The target is an ABM domain-containing protein from Rhodobacterales.

Target sequence: MTEAVIIELQPLPGQYTRLAVLVKQMVEQVREYPGCLQADTLLAPDRNEIAIFQRWETAEAFSDYLIWRSKQEDFAQLHTLLAAEPGFKSFALGTGA

Starting antibody Fv: VH: EVQLVQSGAEVKKPGSSVKVSCKASGGNFRKYYISWVRQAPGQGLEWMGGILPRYDAENYAQKFQGRVTITADESTSTAYMELSSLRSEDTAVYYCARRRSGGAKKDHVSWGQGTLVTVSS VL: NFMLTQPHSVSESPGKTVTISCTRSSGSIGSSAVYWYQQRPGSAPTTVIYRNNKRPSGVPDRFSGSIDSSSNSASLTISGLKTEDEADYYCQSLDYQRLAEVFGGGTKLTVL

Predicted complex (target, then binder):
């Protein structure tokens, strides 16, 4: 069924704004990737955190996107701005929430 | 029904390379993700890597990074796995497997018949 | 990075029910889809469960899959065991952080 994913990003000190700009560009691209239903950037500057919310038709569609993304130069650029590896958390969508 | 037919068994010397083919018939080759999985005698299944032929985008298990190369040829609907610097512990049956990429909800994983690669000195 | 742990072997009599566990070492078992494969000696694996609990066409309904978040595990349950069910069984899941497929170590099912 539909999969919801939160991708948690922890920027290096001084890199929040650069990370936010890069993530915005990547989110615009993922919205057009096959099987993506939704993608949004979530900002929490007070916690020095950026997250990406995504909805996918299937877990396989998300996996395929990640494989494709891993070959793009912006993926390597993303890692230069992070203090830790991205966190991935999957969710089922709640009804009526 | 999609069928995956692999190349025949091979006997190789240590230090050489092997290239195993996996031809898909039926379905649309561009809509697959093709995995390569090996199984040493008496052992379990071990993922090596895979490829999205539509995008020529591959990924590899860290253990095999630098020794394995996975490619695909859309014109022949064939995926390839090449393993270099062979050692005796690379003796195994090599399988290809495929699933539909891009959100096909009712598709499942299909497997090739396997290719025995024997590495002996 | 996570591993999937299965019992090395299980055995049970014809007509009975067996459950094979697949326990994820870190992160939630529910964070990605779980697949189950059957492999008879000398044969390629075949899919018996995909996406946690779905059966491919031709797989008997006595095969079922489930997820248990409290034990962080997936399970394959085979009811009404037949001698033809004697095989090795593997679970598989995706590791998004490594961009990798992870297999369990496999379980040898003996039907006595």
């Amino acid at each position: 069924m539909t999969e919801a994913v939160i991708i948690e990003l922890q920027p290096l000190p001084g890199q929040y704004t650069r990370l936010a700009v890069l993530v915005k560009q990547m989110v615009e691209q993922v919205r057009e990737y096959p099987g993506c239903l939704q993608a949004d950037t979530l900002l929490a500057p007070d916690r020095n955190e950026i997250a990406i919310f995504q909805r996918w038709e299937t877990a396989e569609a998300f996996s395929d996107y990640l494989i494709w993304r891993s070959k793009q130069e912006d993926f390597a650029q993303l890692h230069t701005l992070l203090a830790a590896e991205p966190g991935f958390k999957s969710f089922a969508l709640g009804t009526g929430a | 029904e999609v069928q995956l037919v692999q190349s025949g068994a091979e006997v190789k010397k240590p230090g050489s390379s092997v290239k195993v083919s996996c031809k898909a018939s039926g379905g649309n080759f561009r809509k697959y993700y093709i995995s390569w999985v090996r199984q040493a005698p008496g052992q379990g299944l071990e993922w090596m890597g895979g490829i999205l032929p539509r995008y020529d985008a591959e990924n590899y298990a860290q253990k095999f990074q630098g020794r394995v190369t996975i490619t695909a040829d859309e014109s022949t609907s064939t995926a390839y796995m090449e393993l270099s610097s062979l050692r005796s512990e690379d003796t195994a049956v090599y399988y290809c497997a495929r699933r539909r990429s891009g959100g096909a909800k009712k598709d499942h994983v299909s497997w090739g018949q396997g290719t025995l690669v024997t590495v002996s000195s | 990075n996570f591993m999937l742990t299965q019992p090395h072997s299980v055995s049970e009599s014809p007509g009975k029910t067996v459950t094979i566990s697949c326990t994820r070492s870190s992160g939630s078992i529910g964070s990605s889809a779980v697949y189950w494969y059957q492999q008879r000696p000398g044969s390629a694996p075949t899919t018996v469960i995909y996406r946690n609990n779905k059966r491919p066409s031709g797989v008997p309904d006595r095969f079922s899959g489930s997820i248990d978040s409290s034990s962080n595990s997936a399970s394959l349950t085979i009811s009404g065991l037949k001698t033809e069910d004697e095989a090795d069984y593997y679970c598989q899941s995706l590791d998004y952080q490594r961009l990798a497929e992870v297999f369990g170590g496999g379980t040898k099912l003996t039907v006595l």

All structures and changes in binding described here come from computation, and none has been measured.

## Step 1: H:Y33R

The first substitution places arginine at H:Y33, a CDR-H1 tyrosine that rests against target I67 (H: and L: mark the binder's heavy and light chains, each numbered sequentially). The variant is predicted to bind far worse than the starting design, which remains the current lead. No reliable bound arrangement emerges. A charged, flexible side chain is probably a poor replacement for an aromatic ring against this hydrophobic helix residue.

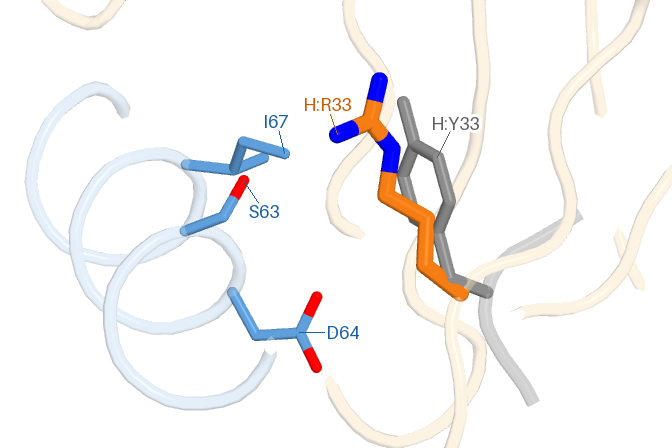
H:Y33R with target S63, D64 and I67, showing the old side chain in gray, the new one in orange and target residues in blue. The close-ups each come from a single predicted structure, whose polar contacts are dashed; a bond that most other predictions lack is treated as absent in the text.

## Step 2: H:A57G

H:A57G removes the methyl group of a CDR-H2 alanine that lightly brushes target I67, W68 and K71. The predicted effect is strongly negative, and alanine stays. The binder can no longer be placed with confidence. Such light contacts hardly explain the loss, so the added backbone freedom of glycine may be unsettling the loop.

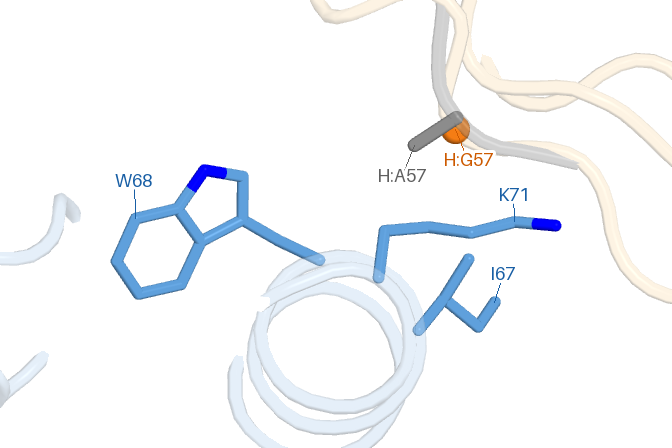
H:A57G, superposed on the earlier design's pose, with target I67, W68 and K71.

## Step 3: L:Q97S

In CDR-L3, L:Q97 hydrogen-bonds to the backbone of target P86 and lies against target F88. Shortening it through L:Q97S is computed to be roughly neutral, and the current lead is retained. Serine loses the hydrogen bond and only grazes F88, which suggests that the glutamine's contacts add little net benefit.

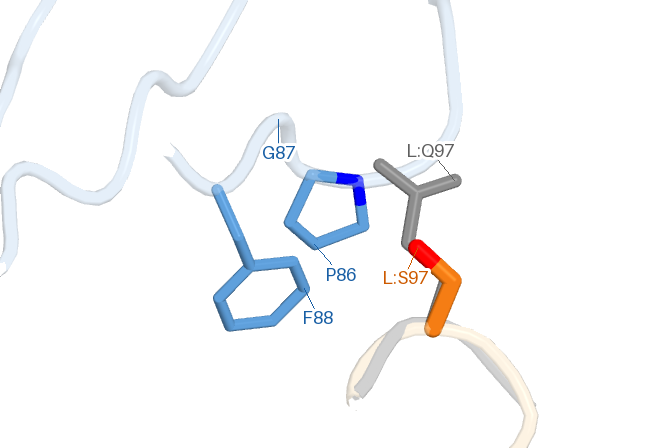
L:Q97S with target P86, G87 and F88.

## Step 4: H:Y55L

H:Y55L puts leucine in place of a CDR-H2 tyrosine that packs against target Y33 and W68. This variant underperforms by a wide margin in silico and is set aside. Its binding geometry is too uncertain for contacts to be assigned. Hydrophobicity alone appears insufficient here, as the target's aromatic side chains may need the reach and flat face of a ring.

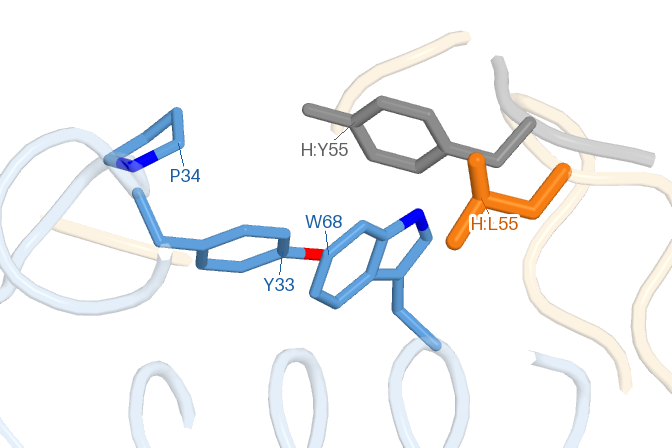
H:Y55L with target Y33, P34 and W68.

## Step 5: H:S101G

The CDR-H3 serine H:S101, in marginal contact with target D64, loses its side chain in H:S101G. The substitution is computed to be highly unfavorable and is not kept. The modelled complex has no dependable pose. As in step 2, a more flexible loop is a likelier cause than the loss of so slight a contact.

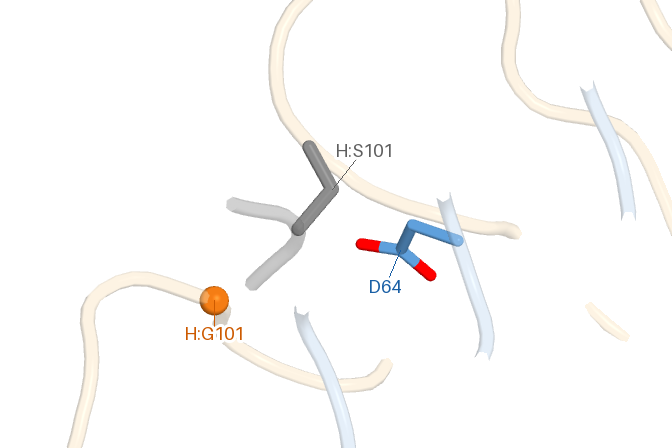
H:S101G, superposed on the earlier design's pose, with target D64.

## Step 6: H:S101T

H:S101T adds a methyl group to the same serine beside target D64. The variant is predicted to bind better and becomes the current lead. Threonine makes no persistent target contact at this stage, so the contacts do not explain the gain. Its β-branched side chain may restrain CDR-H3, an interpretation that also fits the result with glycine.

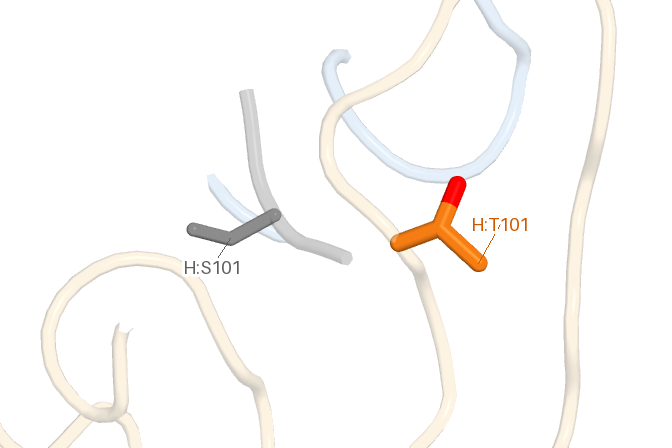
H:S101T, with the earlier binder superposed on the new pose and no target residue near enough to draw.

## Step 7: L:A33W

L:A33W introduces tryptophan at a CDR-L1 alanine that just reaches target A59. The predicted effect is large and negative, so the current lead keeps alanine. No trustworthy placement on the target is found. There is probably too little room for an indole ring without disturbing the surrounding interface.

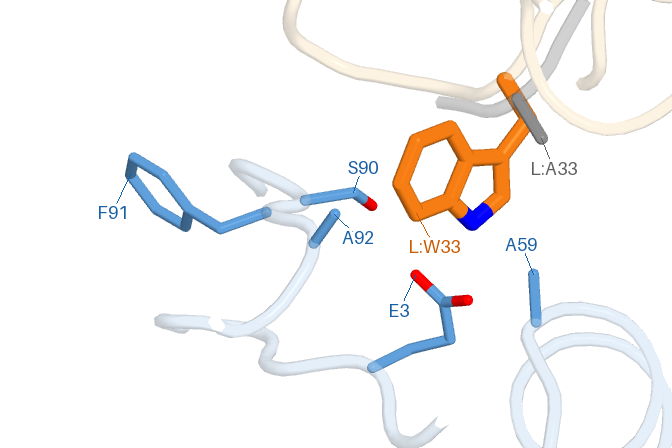
L:A33W with target E3, A59, S90, F91 and A92.

## Step 8: H:K105I

H:K105, in CDR-H3, has no lasting contact with the target, and H:K105I exchanges its charged side chain for a branched hydrocarbon. The variant underperforms the current lead in silico and is dropped. Isoleucine also fails to engage the target steadily, leaving the result unexplained by contacts. An indirect effect on loop shape or on long-range attraction to the target's acidic residues is possible.

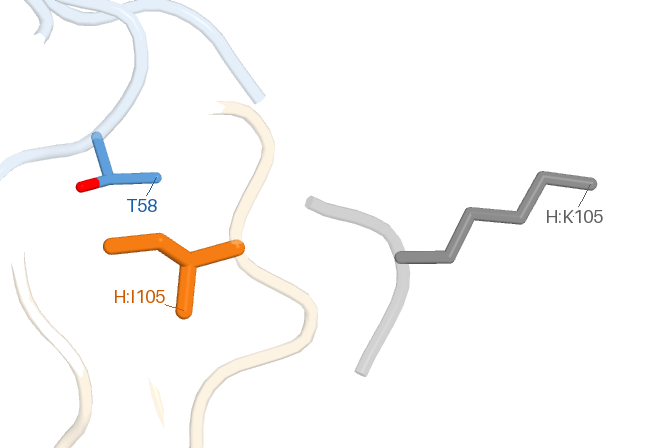
H:K105I with target T58, the earlier binder being superposed on the new pose.

## Step 9: H:R100Y

H:R100Y replaces a CDR-H3 arginine that skims target E60 and D64. Predicted binding is essentially unchanged, and arginine is retained. Tyrosine makes the same glancing contacts. Although both target residues are acidic, a positive charge at this position seems to matter little.

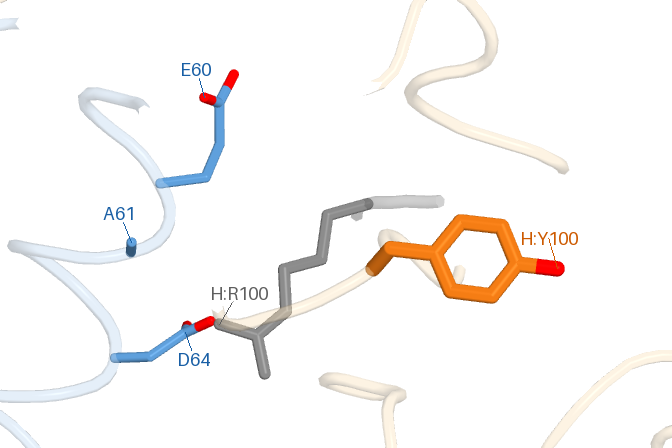
H:R100Y with target E60, A61 and D64.

## Step 10: L:L99I

L:L99, in CDR-L3, sits against target L66, and L:L99I moves its branch point closer to the backbone. The substitution is computed to be favorable and joins H:S101T in the current lead. Isoleucine keeps the contact with L66 and also packs against target I67. Since the two isomers are similarly hydrophobic, the gain likely reflects a closer fit to the helix surface.

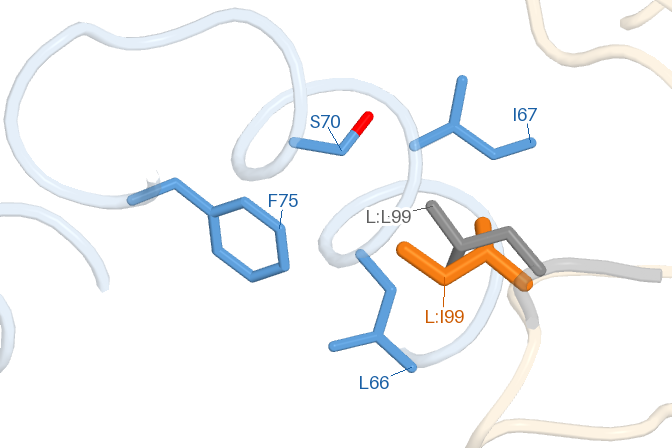
L:L99I with target L66, I67, S70 and F75.

## Step 11: L:Y96V

L:Y96V shortens a CDR-L3 residue whose ring lies across target F62, S63, L66 and F88. The variant is predicted to bind much worse, and tyrosine stays. Valine packs only against F62. Hydrogen bonds elsewhere also disappear, between the L:S31 backbone and target S90 and between L:Q97 and the backbone of target P86. By spanning helix and strand, the tyrosine probably helps seat the neighboring light-chain residues as well.

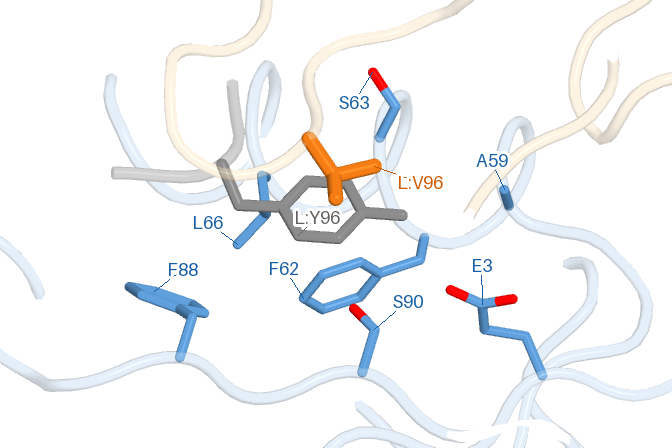
L:Y96V with target E3, A59, F62, S63, L66, F88 and S90.

## Step 12: L:L94F

L:L94F enlarges a CDR-L3 leucine that makes only faint contact with target A59 and S63. This variant outperforms the current lead in silico and replaces it. Phenylalanine packs against target S63 and I67, while H:A57 now settles against target K71. The ring plausibly fills space that leucine leaves open, allowing a snugger fit along the helix.

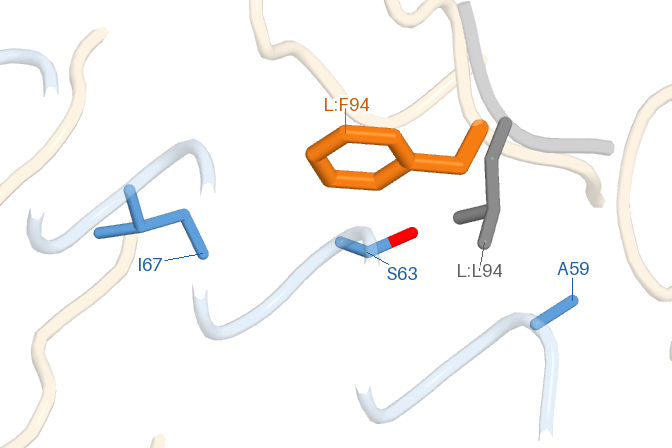
L:L94F with target A59, S63 and I67.

## Step 13: L:I99N

In the current lead, L:I99 contacts target L66, I67 and F75, and L:I99N substitutes a polar amide of similar size. The predicted effect is sharply negative, so isoleucine is kept. The variant yields no well-defined binding mode. Burying an amide against this nonpolar patch would probably cost it hydrogen bonds to water without supplying new partners.

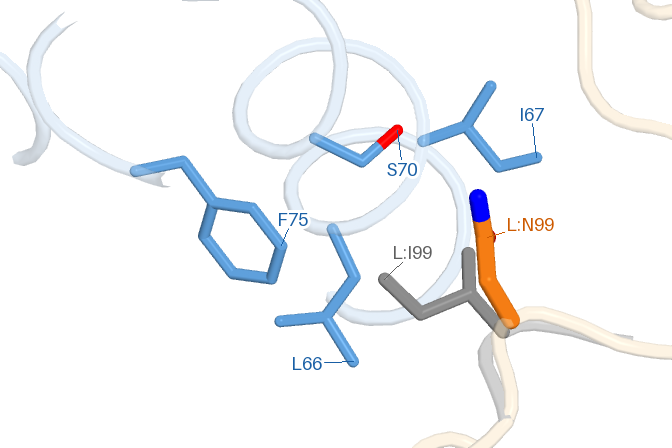
L:I99N, superposed on the earlier design's pose, with target L66, I67, S70 and F75.

## Step 14: H:G102V

H:G102V adds a side chain to a CDR-H3 glycine loosely touching target P34, G35, E57, A61 and D64. The variant performs about equally in silico and is not carried forward. Valine packs against target P34, but H:L52 loses its packing with target W68, as does H:A57 with target K71. The local gain and the losses in CDR-H2 may cancel.

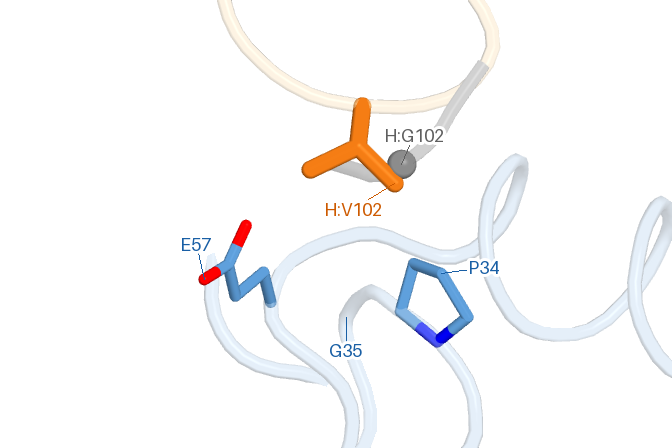
H:G102V with target P34, G35 and E57.

## Step 15: L:I99L

L:I99L restores the original leucine, now alongside L:F94, where isoleucine meets target L66, I67 and F75. The reversion is computed to be unfavorable, and the current lead stands. Leucine packs against L66 alone. This agrees with step 10 and suggests that the patch selects for shape as well as hydrophobicity.

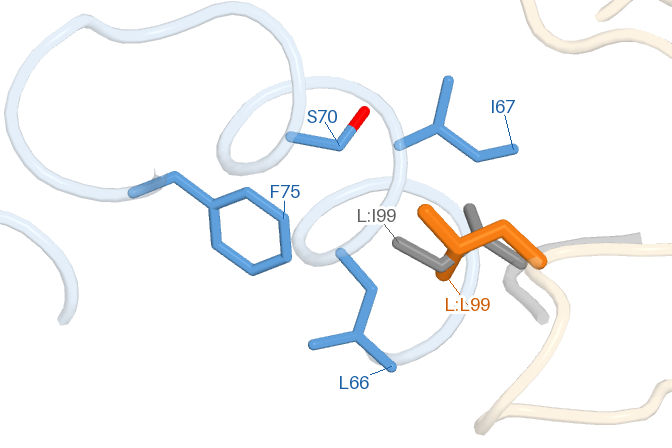
L:I99L with target L66, I67, S70 and F75.

## Final design and target preferences

The best design combines H:S101T, L:L94F and L:L99I. It is predicted to bind far better than the starting design, and its interface is modelled with confidence.

Final sequence: VH: EVQLVQSGAEVKKPGSSVKVSCKASGGNFRKYYISWVRQAPGQGLEWMGGILPRYDAENYAQKFQGRVTITADESTSTAYMELSSLRSEDTAVYYCARRRTGGAKKDHVSWGQGTLVTVSS VL: NFMLTQPHSVSESPGKTVTISCTRSSGSIGSSAVYWYQQRPGSAPTTVIYRNNKRPSGVPDRFSGSIDSSSNSASLTISGLKTEDEADYYCQSFDYQRIAEVFGGGTKLTVL

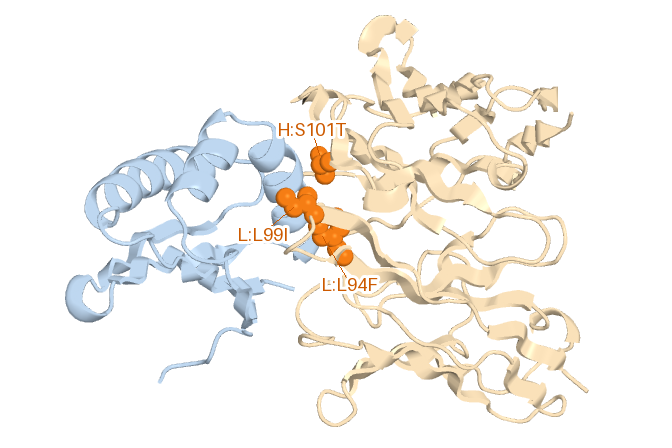
The whole final complex, with the target in pale blue, the binder in pale orange and side chains that differ from the start as orange spheres.

The predictions favor close nonpolar packing along the target helix bearing L66 and I67. Phenylalanine is preferred to leucine at L:94, and isoleucine is preferred at L:99, where it also reaches target F75. H:Y33, H:L52 and H:N59 complete the packing around I67. Aromatic side chains appear important at H:Y55, against target Y33 and W68, and at L:Y96, which covers target F62, L66 and F88 and hydrogen-bonds to target E3.

Complementary polar groups border this core in the model. L:R51 forms a salt bridge with target E60, H:R99 with target D64 and H:E58 with target K71, while L:Y35 hydrogen-bonds to E60, although no substitution tests these pairs. In CDR-H3 the predictions favor threonine at H:101, which packs against target D64 in the final model, and lysine over isoleucine at H:105. The substitutions tried at L:97, H:100 and H:102 make little computed difference.

The predictions disfavor glycine at H:57 or H:101, tryptophan at L:33, smaller aliphatic residues in place of H:Y55 or L:Y96, and charged or polar replacements facing the hydrophobic patch, such as arginine at H:33 or asparagine at L:99.